Exploring a minibinder's interface with SecB

The surface of SecB that this binder covers runs along a helix, with a loop region at one end and the edge of a strand alongside. The target is the protein-export chaperone from Sphingobacteriaceae, and the binder is a 64-residue minibinder with two helices.

Target sequence: MKKNKASGFKLDSFTVVNFNIERKPIKQTKGEIDIEPSGVIDRKSKNFSLILNVKVKDKNDSFNLSLTSIGSFLFRDDMTSKELSNYFLTNAPAIIFPYVRAYISSVTALSGLAAVNLPVMNLSNLRDELSKNIKELDYEADVI

Starting binder: QISKYNSKEYQKKQAEQALEILEEDYKYFKENVLEFGDGDAEEFFENFYEVNKKMLEQKLEFLN

A model of the two together, with the target as the first chain:
């Protein structure tokens, strides 16, 4: 039973579709993270897919990892791209990034070595880059 | 060997830090993301949070 009025924007799934890591049992330093976000709006399926390509390494080369995740979100039919822009550019990254951070910490903790914990990071850079890499599938191609 | 950089004590400290971060992310999510009344996102995040917390706690138990 829902507690409040639903926003109409729901996380449907979180999937790590690729993960690679190389580790050396030497001193870890603070990770340097690079995230390349992109997104796809599909109004027929009412789906937004947030794609994060994540690379993390430290200066000592004690670890070097890469990860691709897909966060899938459902939204209402009656929402326009402008109404949805904050959901796609702000809410989706804020919902998904904790999953990525927890996944990396948990998986690396299982490696028999010390966990790799992502540092605090500023998600505002994700918003700007995502806005440039978001596409909407156009199903009004009844002209062609 | 890897003693001081991957000692059981160092692994324990890193797992404790991972738990602390998980708790901070949970608090941030509850206070800032769910204020918009999206109960489905809350349930999904709580399930994910519980799984990850359990895994890290088990790691800590193995290290004791």
């Amino acid at each position: 039973m829902k507690k409040n009025k639903a926003s109409g924007f729901k996380l449907d799934s979180f999937t790590v579709v690729n993960f690679n890591i190389e580790r050396k049992p030497i001193k870890q330093t603070k990770g340097e993270i690079d995230i390349e976000p992109s997104g796809v709006i599909d109004r027929k399926s009412k789906n937004f897919s947030l794609i994060l390509n994540v690379k993390v390494k430290d200066k000592n080369d004690s670890f070097n990892l890469s990860l691709t995740s897909i966060g899938s979100f459902l939204f209402r039919d009656d929402m326009t791209s402008k109404e949805l822009s904050n959901y796609f550019l702000t809410n989706a990254p804020a919902i998904i990034f904790p999953y990525v951070r927890a996944y990396i910490s948990s998986v690396t903790a299982l490696s028999g070595l010390a966990a790799v914990n992502l540092p605090v990071m500023n998600l505002s850079n994700l918003r700007d880059e995502l806005s440039k890499n978001i596409k909407e599938l156009d199903y009004e191609a009844d002209v062609i | 060997q890897i003693s001081k950089y991957n000692s059981k004590e160092y692994q324990k400290k890193q797992a404790e830090q991972a738990l602390e971060i998980l708790e901070e992310d949970y608090k941030y999510f509850k206070e800032n993301v769910l204020e918009f009344g999206d109960g489905d996102a809350e349930e999904f995040f709580e399930n994910f949070y519980e799984v990850n917390k359990k895994m890290l706690e088990q790691k800590l138990e193995f290290l004791n």

All structures here are computed, and every verdict on binding comes from a prediction about the interface, not from an experiment. Each step makes one or two mutations in the parent sequence, meaning the best binder so far, and is compared with it.

What does A18Y/F36Y do to the starting binder? The modelled interaction gets much weaker. Ala18, in the binder's first helix, only grazes target Ser105 and Asn117, while Phe36, in the loop between the helices, brushes target Asn91. The variant cannot be placed on SecB with confidence. Tyrosine may be too bulky at position 18, but either mutation could be responsible.

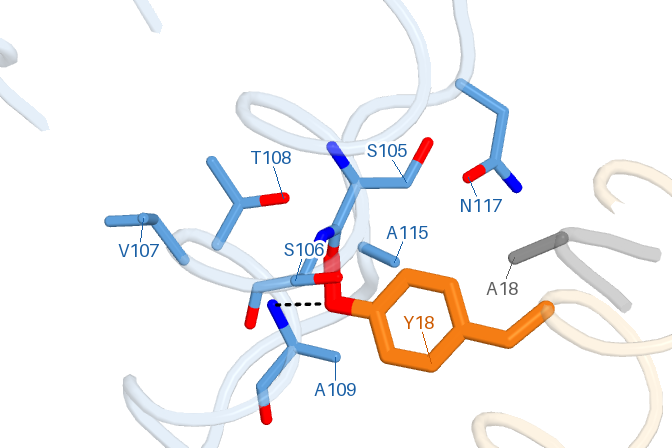
A18Y near target Ser105 and Asn117, with the old side chain in gray, the new one in orange and target residues in blue. Each close-up shows one of several predicted models, with close polar atoms joined by dashes; some don't hold up in repeat predictions, and the text doesn't count them.

How does Q17F/F44I fare? It underperforms in silico. The binder's Gln17 hydrogen-bonds to target Asn117, which a phenylalanine side chain cannot do. Phe44, in the second helix, rests against target Leu11, Phe14 and Tyr99, where isoleucine would have less reach. Both are plausible costs, though no reliable pose emerges to tell them apart.

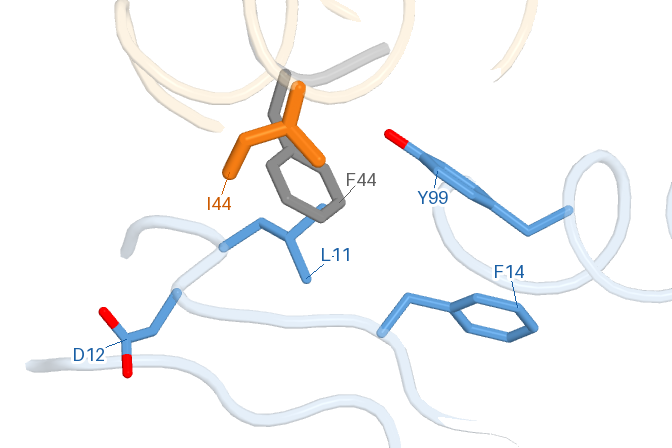
F44I beside target Leu11, Phe14 and Tyr99.

What about M55A on its own? This mutation is predicted to impair binding. Met55 extends from the binder's second helix onto target Ser106 and Leu110. The variant's placement is uncertain, but alanine's single methyl group probably leaves that patch uncovered.

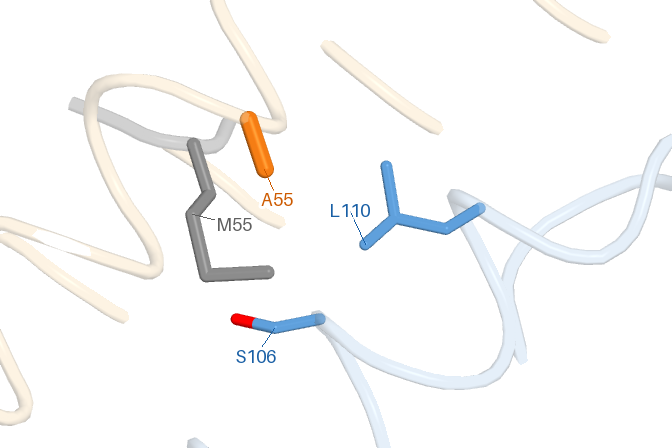
M55A next to target Ser106 and Leu110.

What happens with Q11K/D25S, both in the first helix? The modelled interaction gets stronger, and this becomes the parent sequence. Lys11 keeps glutamine's hydrogen bond to the backbone of target Gly112 and its contact with Ala114, though not with Leu113. Ser25 still touches target Pro98 but gives up aspartate's salt bridge to Arg101.

The binder also shifts, bringing its Ala18, Ile21 and Tyr28 against target Ser105, Ala102 and Ala94, respectively, while a few contacts elsewhere lapse. The new seating may be worth more than the salt bridge, although neither mutation can take the credit alone.

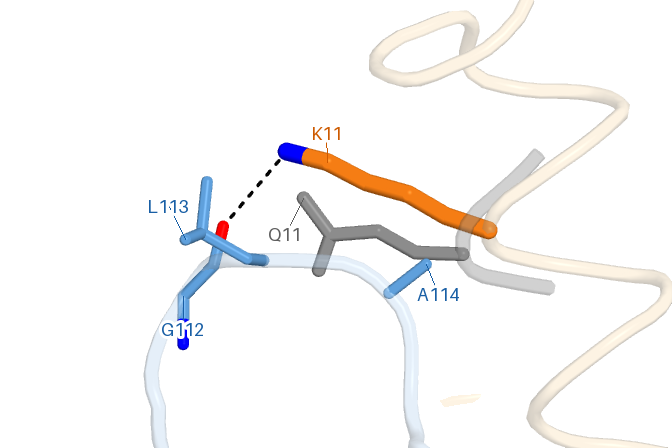
Q11K beside target Gly112, Leu113 and Ala114.

Where does L22A/G39D lead? It is predicted to be very harmful. Leu22, in the binder's first helix, lies just within reach of target Ala102 and Ser106, and Gly39, in the connecting loop, makes a backbone hydrogen bond to target Asp12. Alanine could undermine packing, or aspartate could be repelled by Asp12. With no trustworthy pose, both remain possible.

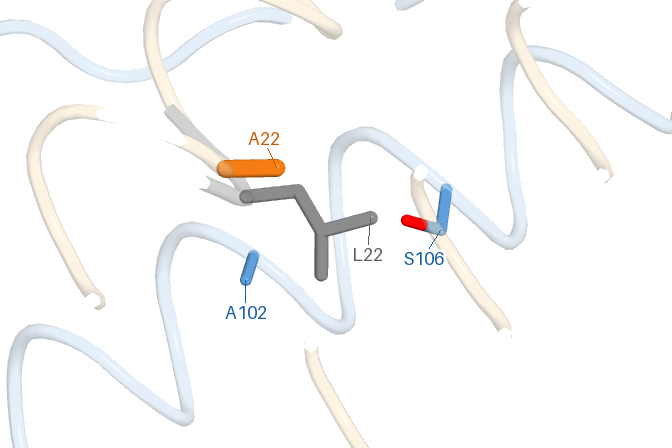
L22A near target Ala102 and Ser106.

And V33G/F44K? This pair outperforms in silico and is carried forward. Val33, in the binder's loop, packs against target Leu11 and Ile95, whereas glycine makes no lasting contact. At position 44, phenylalanine's packing on target Phe14 gives way to lysine's hydrogen bonds with the Phe14 backbone and Thr15.

Meanwhile, the binder's Leu34 takes up contact with target Leu11. A more flexible loop and a polar partner for the strand edge could each help, but their contributions are not separated.

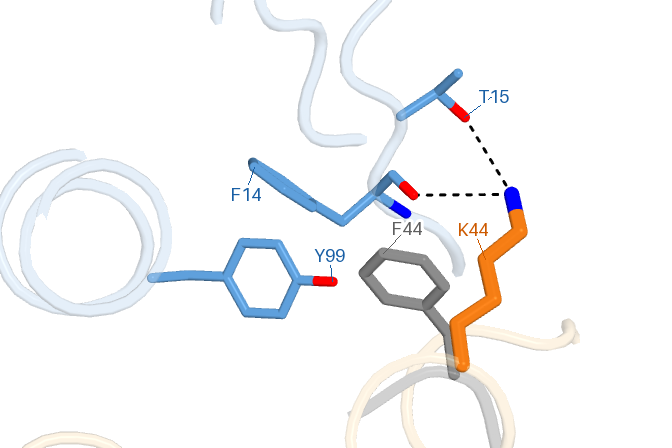
F44K alongside target Phe14, Thr15 and Tyr99.

What does G39D do by itself in the new parent sequence? It is predicted to impair binding severely, and no dependable pose is found. Glycine's backbone bond to target Asp12 puts this position close to a negative charge, so repulsion is a reasonable inference. The loop may also need a backbone shape that glycine adopts more easily. This mutation could account for the earlier L22A/G39D result, leaving Leu22's role open.

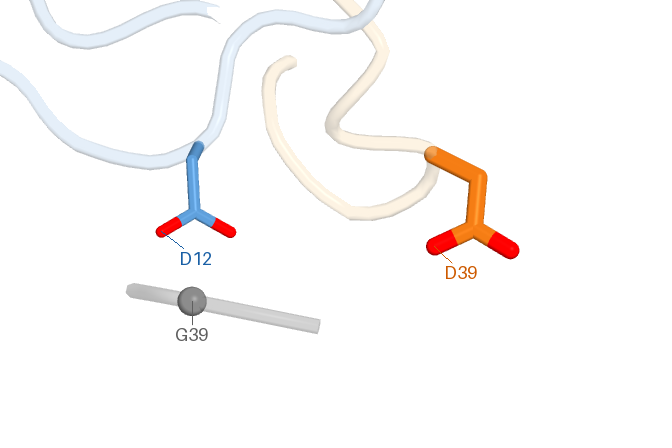
G39D near target Asp12, with the variant laid onto the earlier design's pose.

How about I2N/N52L? The modelled interaction weakens sharply. Position 2, near the binder's N-terminus, has no steady target contact with either side chain, and Leu52 in the second helix packs on target Ser106 just as asparagine does. The losses come elsewhere, including hydrogen bonds from the binder's Glu35 and Asp40 to the backbone of target Gly8 and Asp12. The contacts at the mutated sites do not explain the drop.

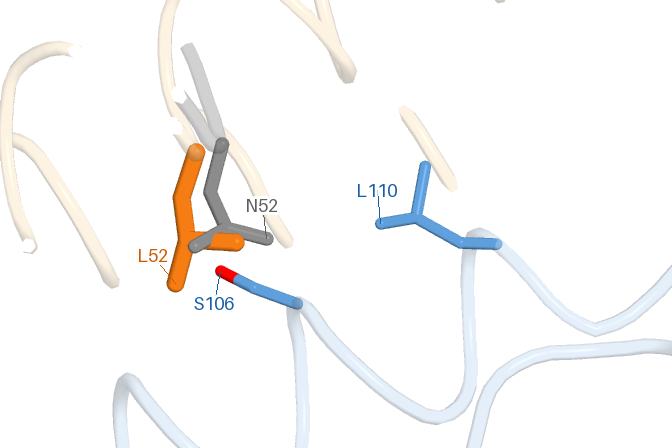
N52L beside target Ser106 and Leu110.

What comes of F48Q/N52H in the second helix? It underperforms by a wide margin in silico. The binder's Phe48 covers target Tyr99, Ala102 and Tyr103, while glutamine scarcely reaches Tyr99. His52 keeps the contact with target Ser106 and adds a hydrogen bond to it, but the binder's Glu24 loses a salt bridge to target Arg101. Removing an aromatic ring from a hydrophobic patch is the likeliest cost, though histidine may contribute.

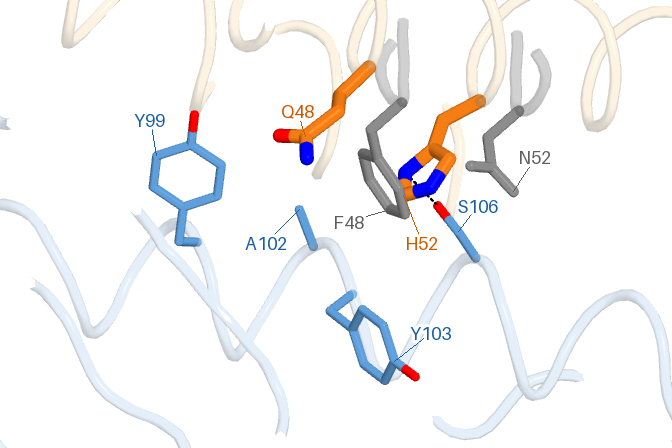
F48Q/N52H facing target Tyr99, Ala102, Tyr103 and Ser106.

What is the effect of S25L? It is predicted to improve binding greatly, giving a new parent sequence. Serine touches only target Pro98, whereas leucine reaches Pro98, Tyr99 and Ala102. These residues offer a largely nonpolar surface, which a branched hydrocarbon side chain probably shields from water much better. Farther along the interface, the binder's Tyr10 gains a hydrogen bond to target Gln28, and Lys11 picks up contact with target Leu113.

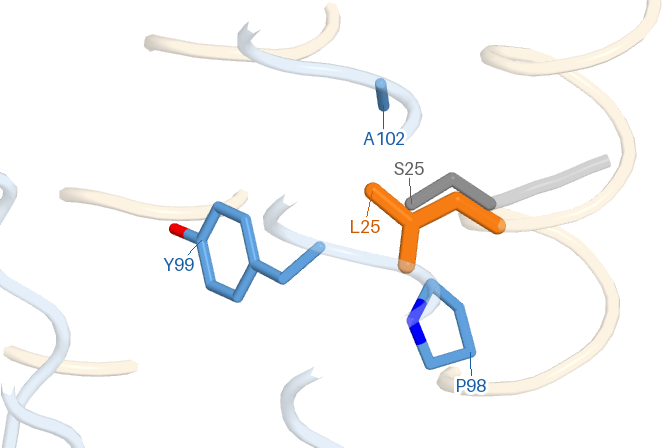
S25L against target Pro98, Tyr99 and Ala102.

What if K11Q/L25D restores two starting residues? The modelled interaction gets far weaker. The binder's Gln11 still packs on target Leu113 and Ala114 but lacks lysine's hydrogen bond to the Gly112 backbone. Asp25 regains its salt bridge with target Arg101 and keeps Pro98, yet loses Tyr99 and Ala102. The charge pair evidently does not make up for what is given away.

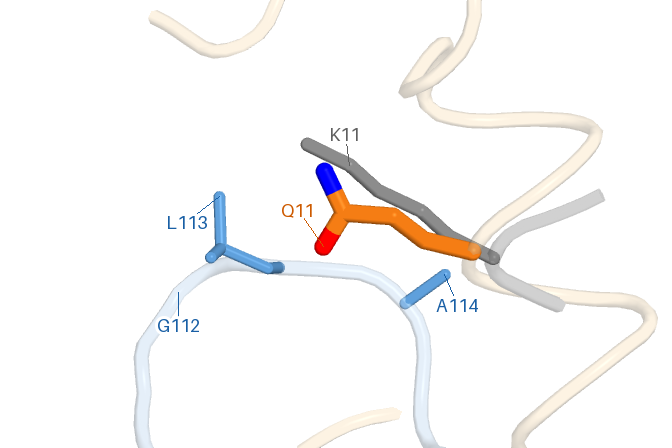
K11Q next to target Gly112, Leu113 and Ala114.

How does L25D behave with Lys11 left in place? It too is predicted to be very harmful. The binder shifts, and aspartate touches only target Pro98, this time without a salt bridge. Position 25 alone can therefore produce a large drop. Taken together, the comparisons suggest that this site rewards nonpolar coverage, while the separate value of Lys11 stays unknown.

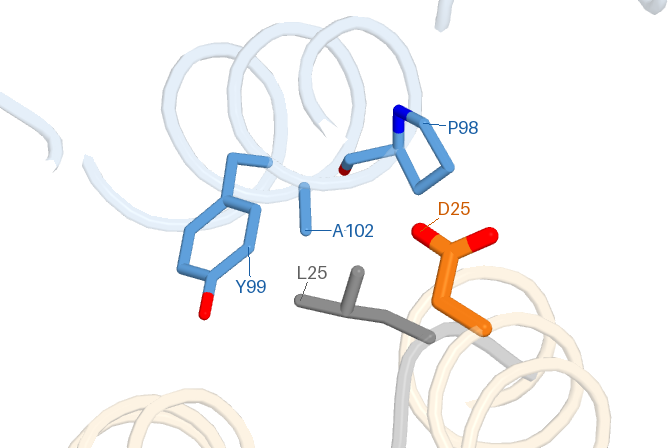
L25D beside target Pro98, Tyr99 and Ala102.

Does Y10H change anything? It is predicted to be harmless but no better, so tyrosine stays. Tyr10, early in the binder's first helix, packs on target Gln28 and Ala114 and hydrogen-bonds to Gln28. Histidine keeps only the Ala114 contact, which suggests that the link to Gln28 adds little.

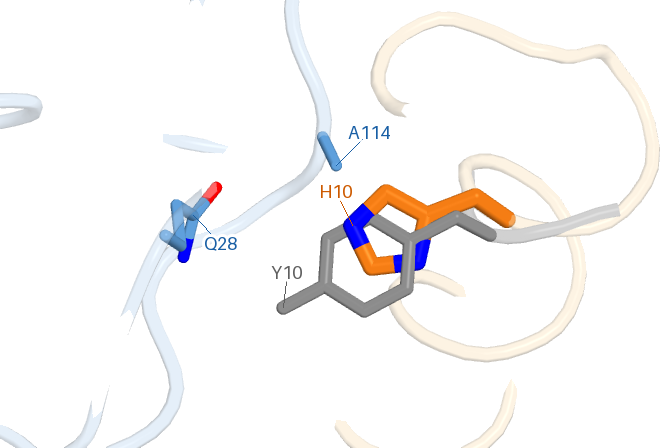
Y10H near target Gln28 and Ala114.

What about N6W, just ahead of that helix? The modelled interaction is about as strong as before, and the mutation is not kept. The binder's Asn6 touches target Leu113 and hydrogen-bonds to the Ala114 backbone. Tryptophan gives up that bond but spreads over target Pro25, Leu113 and Ala114, apparently an even trade.

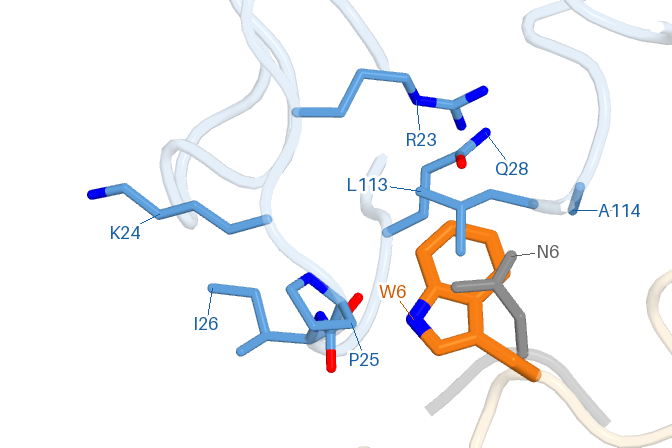
N6W among target Pro25, Leu113 and Ala114.

How does the connecting loop respond to E35I/F36L? The variant is predicted to impair binding. The binder's Glu35 packs against target Ala6, Ser7 and Lys10 and hydrogen-bonds to Ser7 and Gly8. Isoleucine loses all of these, keeping only the backbone pairing with target Leu11 and adding contact with Ile95. Leu36 touches target Leu11 as phenylalanine does, so the lost polar network is the more likely explanation.

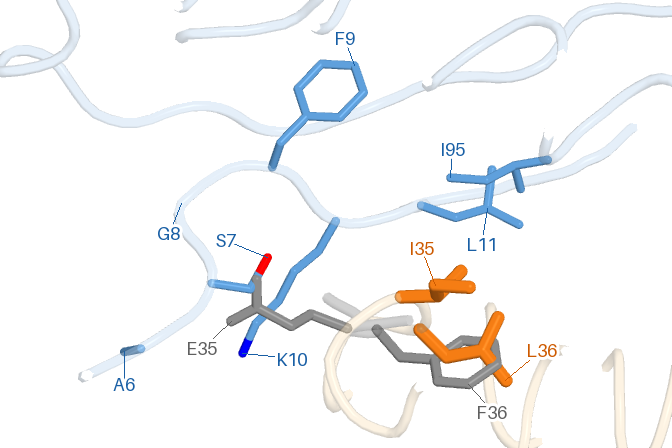
E35I/F36L by target residues Ala6 through Leu11 and Ile95.

What does E31D do at the end of the first helix? It performs about the same in silico and is not adopted. Neither side chain holds a steady contact with SecB, so shortening it while keeping the charge presumably changes little.

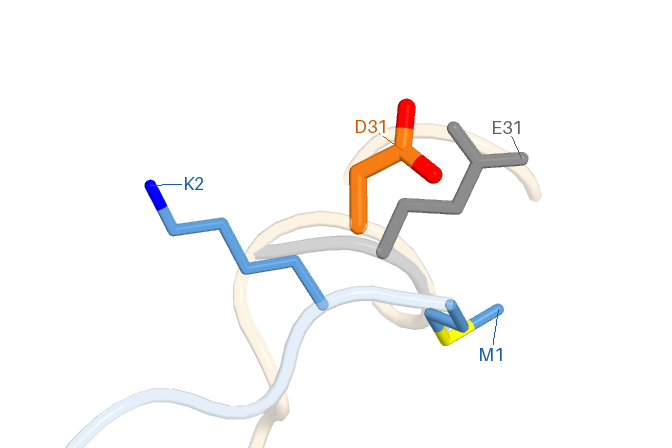
E31D with target Met1 and Lys2.

What follows from A41E/M55I in the second helix? The modelled interaction gets weaker. The binder's Ala41 touches only target Asp12, whereas glutamate runs along target Leu11 through Phe14 and hydrogen-bonds to the Phe14 backbone and Tyr99. Ile55 keeps target Leu110 but loses methionine's contacts with Ser106 and Ala109. That shorter reach fits the M55A result, although an acid beside target Asp12 could also carry a cost despite its extra contacts.

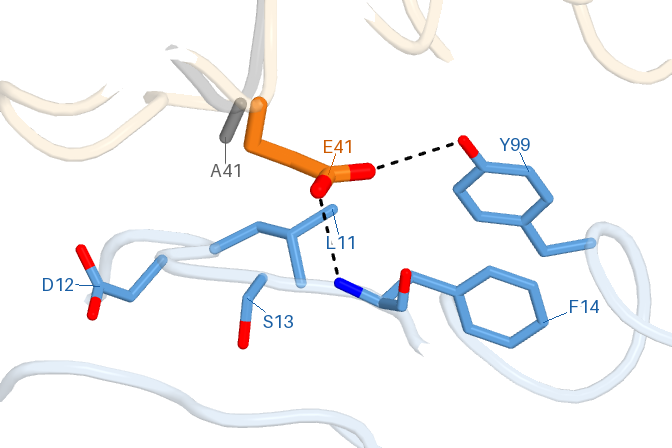
A41E alongside target Leu11, Asp12, Phe14 and Tyr99.

And G37E/L56I? This pair underperforms in silico. Glu37, in the binder's loop, keeps glycine's backbone pairing with target Leu11, adds a salt bridge to Lys10 and touches Asp12 and Leu74. In the second helix, Ile56 packs on target Ser106, which leucine only skims. However, the binder's Gln14 loses its bond to the backbone of target Ala115, and Met55 leaves target Ser106. The local gains do not explain the result; another acid near target Asp12 or a strained loop might.

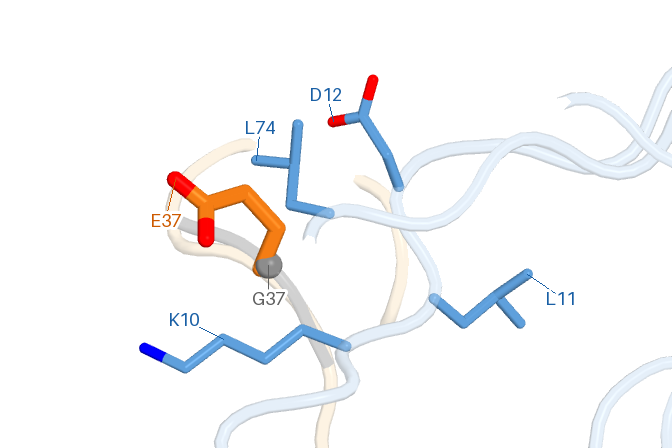
G37E beside target Lys10, Leu11, Asp12 and Leu74.

What happens with A41K? It is predicted to be very harmful, and the variant has no convincing pose. The binder's Ala41 sits against target Asp12, so a positive charge might seem a natural match. With both lysine and the glutamate-containing pair faring worse, limited room is a plausible reading, though only lysine is tested alone.

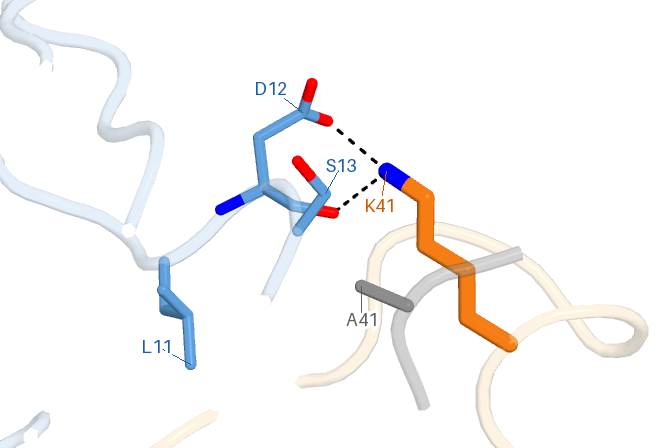
A41K near target Leu11, Asp12 and Ser13.

The best design overall is the parent sequence produced by the S25L step. It carries Q11K/D25L/V33G/F44K relative to the start, far outperforms that start in silico, and has a confidently predicted interface.

Final binder: QISKYNSKEYKKKQAEQALEILEELYKYFKENGLEFGDGDAEEKFENFYEVNKKMLEQKLEFLN

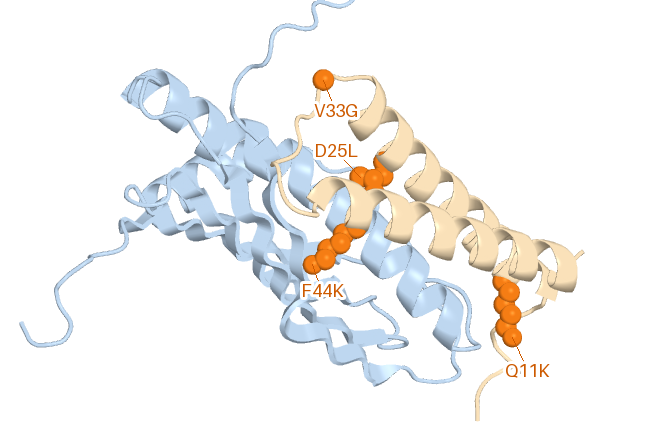
The final complex, with the target in pale blue, the binder in pale orange and side chains that differ from the start as orange spheres.

Against this face of SecB, the predictions favor nonpolar coverage of the target helix. The clearest case is leucine at binder position 25, over target Pro98, Tyr99 and Ala102. A long, flexible methionine at 55 suits target Ser106, Ala109 and Leu110. An aromatic ring at 48 also appears to suit target Tyr99 and Tyr103, although that evidence comes from a paired mutation.

Around this core, the predictions favor polar contacts. The binder's Lys11, Gln14 and Gln17 hydrogen-bond to the target loop from Gly112 to Asn117, its Glu35 engages target Ser7 and Gly8, and the backbone at 35 and 37 pairs with target Leu11. Gly33 and Lys44 arrive together as a predicted gain, but neither is a steady contact in the final model. Binder positions 6, 10 and 31 tolerate the alternatives tried.

Near target Asp12, the predictions favor keeping the binder small, with glycine at 39, alanine at 41 and probably glycine at 37. They argue against aspartate at 25 or 39, lysine at 41 and trimming back position 55. They also caution against judging a mutation by an added salt bridge or hydrogen bond, since several variants gain one and still come out weaker in the model.